# Tuning a minibinder against a DUF1963 protein

The target was a DUF1963 domain-containing protein from unclassified Tardiphaga.

Target sequence: MAGSRLGGMPYAPPGWTWPVEEGEPMLFITQINCADVRHLPGADVLPSDGVLAFFGDHDAVQGCTFAMGGAVFHWPETSEWTPAVPPLEILTVFPRAELLFRPTLEMPDPKSEALASVLKDNGQREVYREFHAALQSYGMPDGYEYTVDFGSMLGWPRLVQHAELELFDVDPEDARVLLQIGSYTNGREFGDWGPGGSIYFVTSNSALAERDWESCELTGQFT

Starting minibinder: MSDFEKNKKILKEFKKKNPNVKIPGEDDDEEKKIEIGISLYIPPSKDFDEMMESFKKKLKIVL

Folding the sequences together gives this model.
């Protein structure tokens, strides 16, 4: 089985071709086996089987620029998963970790456009801010030495800049974060998205319903 | 051989062919584990009380 993982090398179906953009292999970021998540609340919008594989453009994810390029693939379930390596030399392989999943809840950033017509006075804004802050604290694991609450799928973006994500193709009014992940600082260089940064694989609700993975785009924010 | 050990072997061979590549954690004895969330999505609401009630209801599901 091609297990869910951050970093390392992907397990891909036979005959799959490593994505190349402008003569450079894209960097493997993570893969998520749908069987690992399909029983969790909120996961029914994802395929029930196979693997979602997430790649970033080599320039975008190595901190050269934030002209983000990304690719998402859904590989149908097969019995013949094979480890894959890039066909060309790359400068970075991200640190490997096993991915585990839990249910969570994200609320829109208090300053997001989604709340502009909802929070109508300072009383409502303060109540929302307090509830949002309490939710953020509650979701953090206590007493564990994990690489922290590092990311999520399908929720509202955890905005580093408290400003709307910059999107080029996806309609912001139909946008859905498929996967968001932060920087990894546990003595390792994972994700060179800038200081305190996060990256976001963004699709649309329409594309998700239609299983259109090619329309997904990658963007990021840092301090 | 575990998937972790297979991956380490693959990375070692890849590094021989790509000596300039950075592979943090390649010498680790144990695979790290990272937990990520699968979020319940709550679409925007025009009414504050309705929105807050939605969040509170969904919170009970994820606890």
């Amino acid at each position: 089985m091609a297990g869910s993982r951050l970093g390392g090398m992907p397990y891909a179906p036979p005959g799959w071709t490593w994505p190349v953009e402008e003569g450079e292999p894209m960097l493997f970021i993570t893969q998520i086996n749908c069987a690992d998540v399909r029983h969790l609340p909120g996961a029914d919008v994802l395929p029930s089987d196979g693997v979602l594989a997430f790649f970033g453009d080599h320039d975008a994810v190595q901190g050269c620029t934030f002209a983000m390029g990304g690719a998402v693939f859904h590989w149908p379930e097969t019995s013949e998963w094979t480890p894959a390596v890039p066909p060309l030399e790359i400068l970075t392989v991200f640190p490997r970790a096993e991915l585990l999943f839990r249910p969570t809840l994200e609320m829109p950033d208090p300053k997001s456009e989604a709340l502009a017509s909802v929070l109508k006075d300072n009383g409502q804004r303060e109540v929302y801010r307090e509830f949002h802050a309490a939710l953020q604290s509650y979701g953090m694991p206590d007493g564990y030495e994990y690489t922290v609450d590092f990311g999520s799928m399908l929720g509202w973006p955890r905005l580093v800049q408290h400003a709307e994500l910059e999107l080029f193709d996806v309609d912001p009014e139909d946008a859905r974060v498929l996967l968001q992940i932060g920087s990894y600082t546990n003595g390792r260089e994972f994700g060179d998205w800038g200081p305190g940064g996060s990256i976001y694989f963004v699709t649309s609700n329409s594309a998700l319903a239609e299983r259109d993975w090619e329309s997904c785009e990658l963007t990021g924010q840092f301090t | 051989m575990s998937d972790f050990e297979k991956n380490k072997k693959i990375l070692k061979e890849f590094k021989k062919k790509n000596p300039n590549v950075k592979i943090p954690g390649e010498d680790d004895d144990e695979e790290k584990k990272i937990e990520i969330g699968i979020s319940l999505y709550i679409p925007p609401s025009k009414d504050f009380d309705e929105m807050m009630e939605s969040f509170k209801k969904k919170l009970k599901i994820v606890l």

All structures here were computed rather than measured, as was every verdict on whether a mutation helped, hurt or preserved binding.

## 1. Y41R

The first design carried Y41R and was predicted to underperform the starting binder, which remained the current lead. In a binder loop, Y41 had rested against target W156 and R176. Arginine kept those neighbours and added a hydrogen bond to the backbone of target A175, but it also put a positive charge beside R176. That repulsion probably outweighed the new bond.

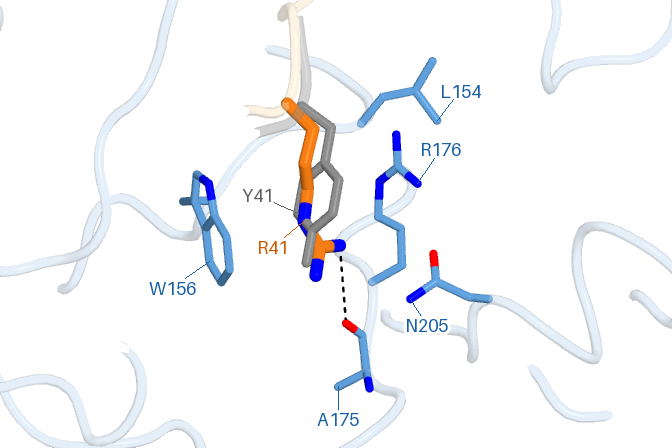
Y41R near target W156, A175 and R176, with the old side chain gray, the new one orange and target residues blue. Throughout, dashed lines are the polar contacts of just the one model drawn; the description keeps to bonds found in a majority of the models.

## 2. N7D

Versus the current lead, N7D was predicted to bind far better. In the binder's first helix, N7 had only grazed the target. Aspartate formed salt bridges with target R5 and R96, hydrogen-bonded to Y11 and settled against M9. The side chains are nearly the same size, so the likely gain was a negative charge placed between positive ones. This design became the current lead.

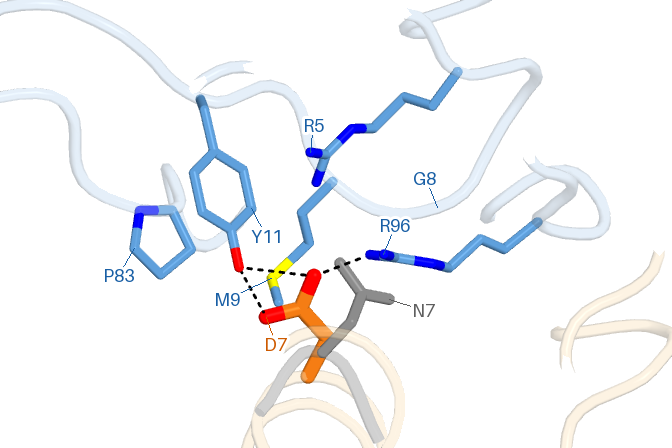
N7D among target R5, M9, Y11 and R96.

## 3. F4N, I10R, K46E and F48Y

Together, F4N, I10R, K46E and F48Y greatly weakened predicted binding and were dropped. In the binder's first helix, N4 largely lost phenylalanine's contact with target R96, while R10 kept target M9 and P83 and added V85. Loop position 46 hardly reached the target with either charge. In the second helix, Y48 lost target V127. Reduced packing may have mattered, but no mutation could be blamed individually.

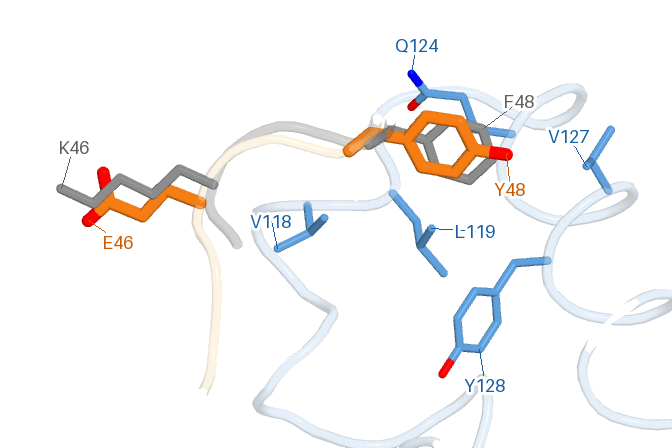
F48Y and K46E with target V118, L119, Q124 and V127.

## 4. D7E

Against the target, the D7E design was modelled as roughly on par with the current lead. Glutamate preserved the salt bridges to target R5 and R96, trading the Y11 hydrogen bond for one to the M9 backbone. Charge seemed to matter more here than side-chain length. The binder kept D7.

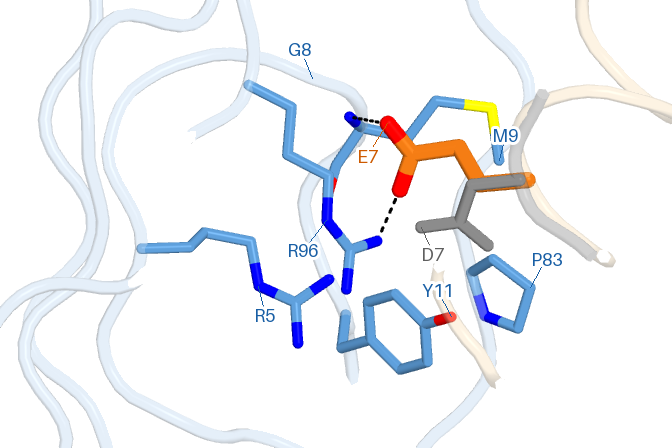
D7E beside target R5, M9, Y11 and R96.

## 5. D3Y, D7N, E35Q and M52Q

Given D3Y, D7N, E35Q and M52Q, the design was expected to fall far short of the current lead. The binder adopted a different pose. Its first-helix positions 3 and 7 left target Y11 for P103 and L105, strand position 35 moved from target R102 to W156, and second-helix position 52 left target Y128 and F131 for P95.

Removing the salt bridges of binder D7 and E35 may have unseated the original arrangement, although neither change was isolated here. Nothing was carried forward.

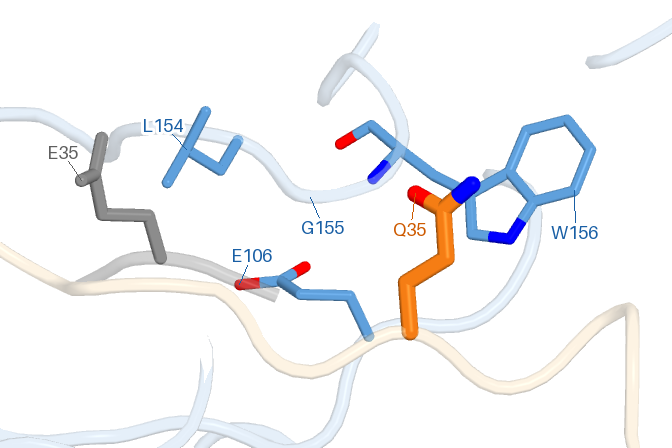
E35Q near target E106, G155 and W156, with the old binder laid onto the new pose.

## 6. F4N, E35Q, I38S and V62I

The set F4N, E35Q, I38S and V62I was predicted to underperform the current lead by a wide margin and was discarded. On the binder's strand, I38 had nestled among target V37, L40, A43, F101 and M153. Small, polar serine kept the backbone hydrogen bonds but reached only L40 of that hydrophobic cluster, a plausible cost.

Binder Q35 also exchanged the salt bridge with target R102 for hydrogen bonds to D149 and the F150 backbone. Binder N4 mostly lost target R96, while I62 kept valine's partners.

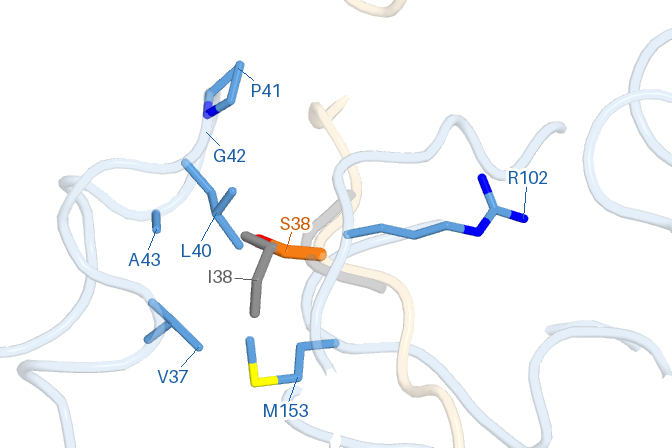
I38S amid target V37, L40, A43 and M153.

## 7. K32P, I36M, I42V and L63K

Compared with the current lead, a design with K32P, I36M, I42V and L63K was predicted to bind better. Just before the binder's strand, P32 removed a positive charge near target R188 while preserving the backbone bond to E98. On the strand, the longer M36 kept target L99 and F101 and reached F150, S152 and L179.

In the following loop, V42 lost target L105 but held its backbone bond to W156. At the binder's tip, K63 left target Y138 for a salt bridge with D142 and contact with Y144 and Y146. Better charge matching and fuller packing could both have contributed. All four mutations joined N7D in the new current lead.

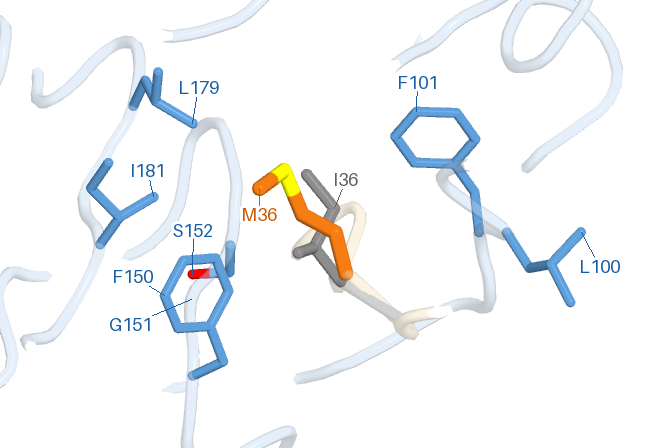
I36M with target F101, F150, S152 and L179.

## 8. F14Y

F14Y left predicted binding essentially unchanged. From the binder's first helix, either ring lay along the target loop from V85 to L88. Tyrosine added a hydrogen bond to the backbone of target P87 but lost I90, perhaps an even trade. F14 stayed.

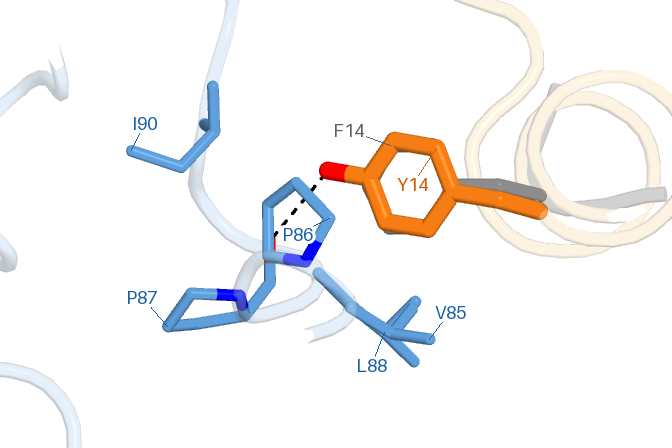
F14Y alongside target V85, P86, P87, L88 and I90.

## 9. V21A, L40I, Y41T and F55L

The design with V21A, L40I, Y41T and F55L performed worse than the current lead in the predictions and was set aside. In the binder's loops, A21 exchanged target I90 and T92 for L91, I40 preserved leucine's contacts, and T41 lost target R176 but hydrogen-bonded to the L154 backbone. In the second helix, L55 swapped target P108 for F131. With gains and losses so mixed, the contacts did not clearly explain the decline.

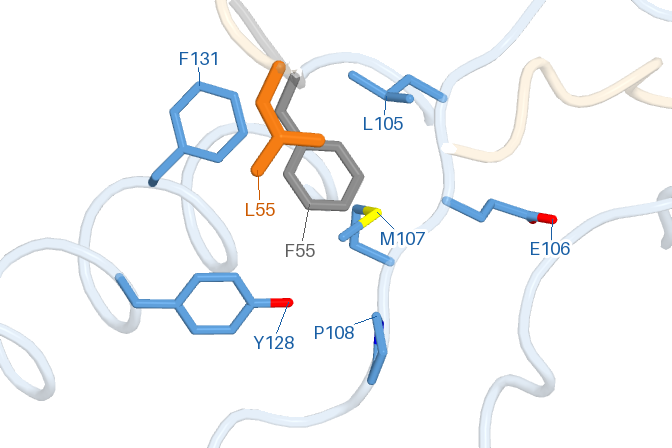
F55L near target L105, M107, P108 and F131.

## 10. L11S, D28T, E31K and L40R

With L11S, D28T, E31K and L40R, binding was expected to fall well below that of the current lead. The binder's loop acids D28 and E31 had formed salt bridges with target R188 and R96, respectively, and these vanished. First-helix S11 lost target V93 and only brushed M9, while loop residue R40 gave up close contact with target P41 and the backbone bond to T104. Each mutation removed something plausibly useful, and none was kept.

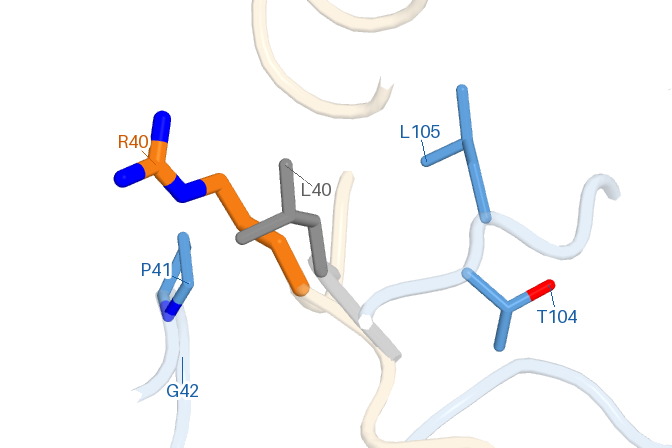
L40R beside target P41, G42, T104 and L105.

## 11. I34V

The lone mutation I34V roughly matched the current lead in computed binding. Valine preserved the binder strand's backbone bonds to target E98 and L100, losing N186 but touching L6, L99 and F150. Both side chains are hydrophobic and beta-branched, which suits a strand and may explain the tolerance. I34 was retained.

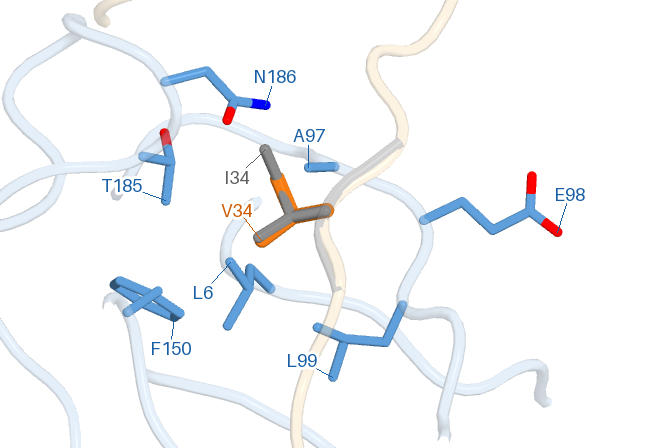
I34V among target L6, A97, L99, F150 and T185.

## 12. F48D, M52G, F55L and K63S

Versus the current lead, the combination of F48D, M52G, F55L and K63S was predicted to bind worse. In the binder's second helix, D48 lost target L119, Q124 and V127, G52 lost M107, Y128 and F131, and L55 held only M107. Terminal S63 gave up the salt bridge with target D142. Stripping this hydrophobic face probably hurt, and glycine can also destabilize a helix. The current lead stood.

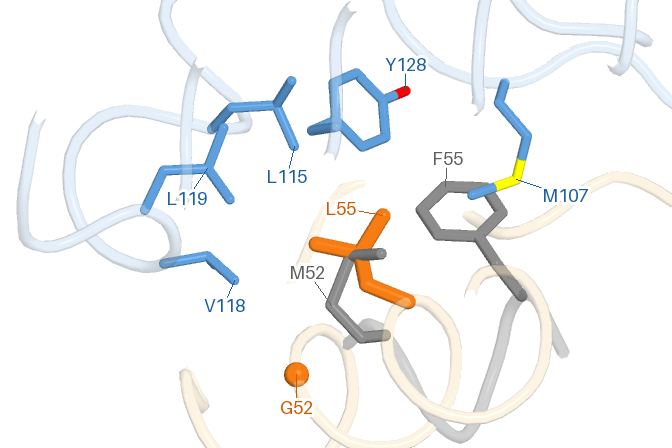
F55L and M52G near target M107, V118 and Y128, with the old binder laid onto the new pose.

## 13. D7E, M51L, M52F and F55W

D7E, M51L, M52F and F55W together weakened modelled binding and were not adopted. Binder E7 again paired with target R5 and R96. In the second helix, however, L51 retained only target V118, F52 found no consistent partner, and W55 retained only M107. Since D7E alone had been neutral on an earlier lead, the other mutations were the likelier cause, suggesting that shape mattered as well as hydrophobicity.

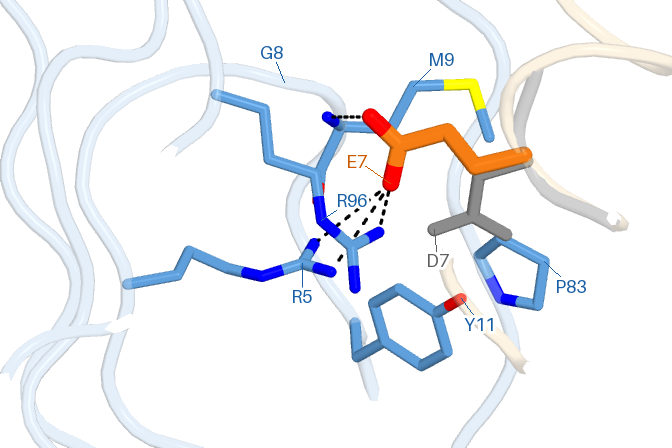
D7E with target R5, G8, M9 and R96.

## 14. M36F

Against the target, the M36F design was predicted to perform about as well as the current lead. Phenylalanine maintained the binder strand's backbone bonds and its contacts with target L99, F101, F150 and L179, exchanging S152 for I32, G151 and I181. The pocket apparently had room for a ring without rewarding it, and M36 stayed.

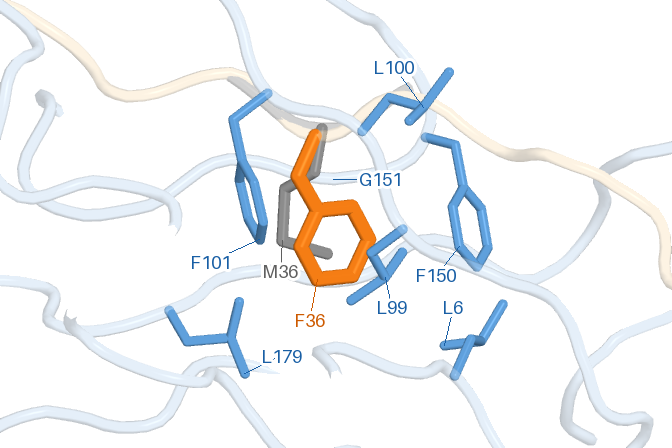
M36F among target L99, F101, F150 and L179.

## 15. K58R

Given K58R, the design was expected to roughly equal the current lead in binding. Both long, positive side chains leaned on target L105 from the binder's second helix, and arginine found no new partner. A hydrogen bond between the backbone of binder I38 and target T104 disappeared without evident cost. K58 remained.

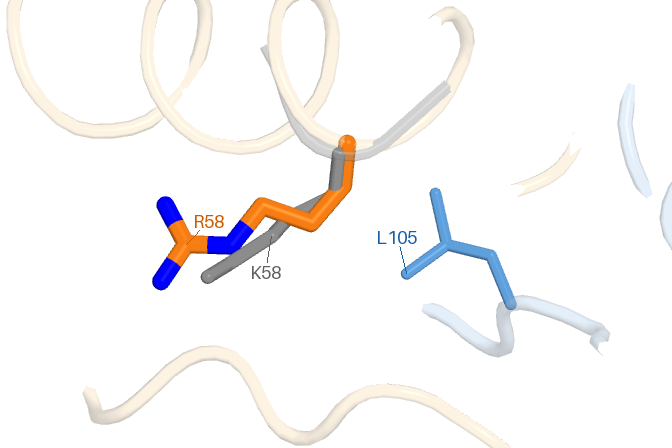
K58R next to target L105.

## The final design and what the target wants

Design 7 was the best overall, carrying N7D, K32P, I36M, I42V and L63K. It was predicted to bind far better than the start, with a confidently modelled interface.

Final sequence: MSDFEKDKKILKEFKKKNPNVKIPGEDDDEEPKIEMGISLYVPPSKDFDEMMESFKKKLKIVK

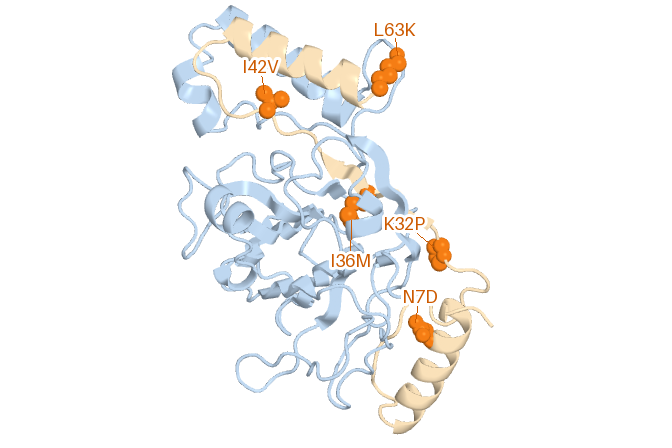
The final complex, with the target pale blue, the binder pale orange and side chains that differ from the start as orange spheres.

Most clearly, the predictions favor an acid at binder position 7, either aspartate or glutamate, facing target R5 and R96. The best design also paired binder D28, E31, E35 and K63 with target R188, R96, R102 and D142, respectively, although those positions were only changed in groups.

Along the binder's strand, they favor backbone pairing with the target supported by hydrophobic side chains: isoleucine or valine at 34, methionine or phenylalanine at 36, and probably isoleucine at 38. On the flanking helices, phenylalanine and tyrosine both suited position 14, while grouped mutations suggested keeping F4, L11, F48, M51, M52 and F55.

The predictions argue against arginine at binder position 41, beside target R176. More tentatively, they disfavor removing the binder's paired acids, making its hydrophobic contacts small or polar, and assuming that bulkier rings will improve the fit of the second helix.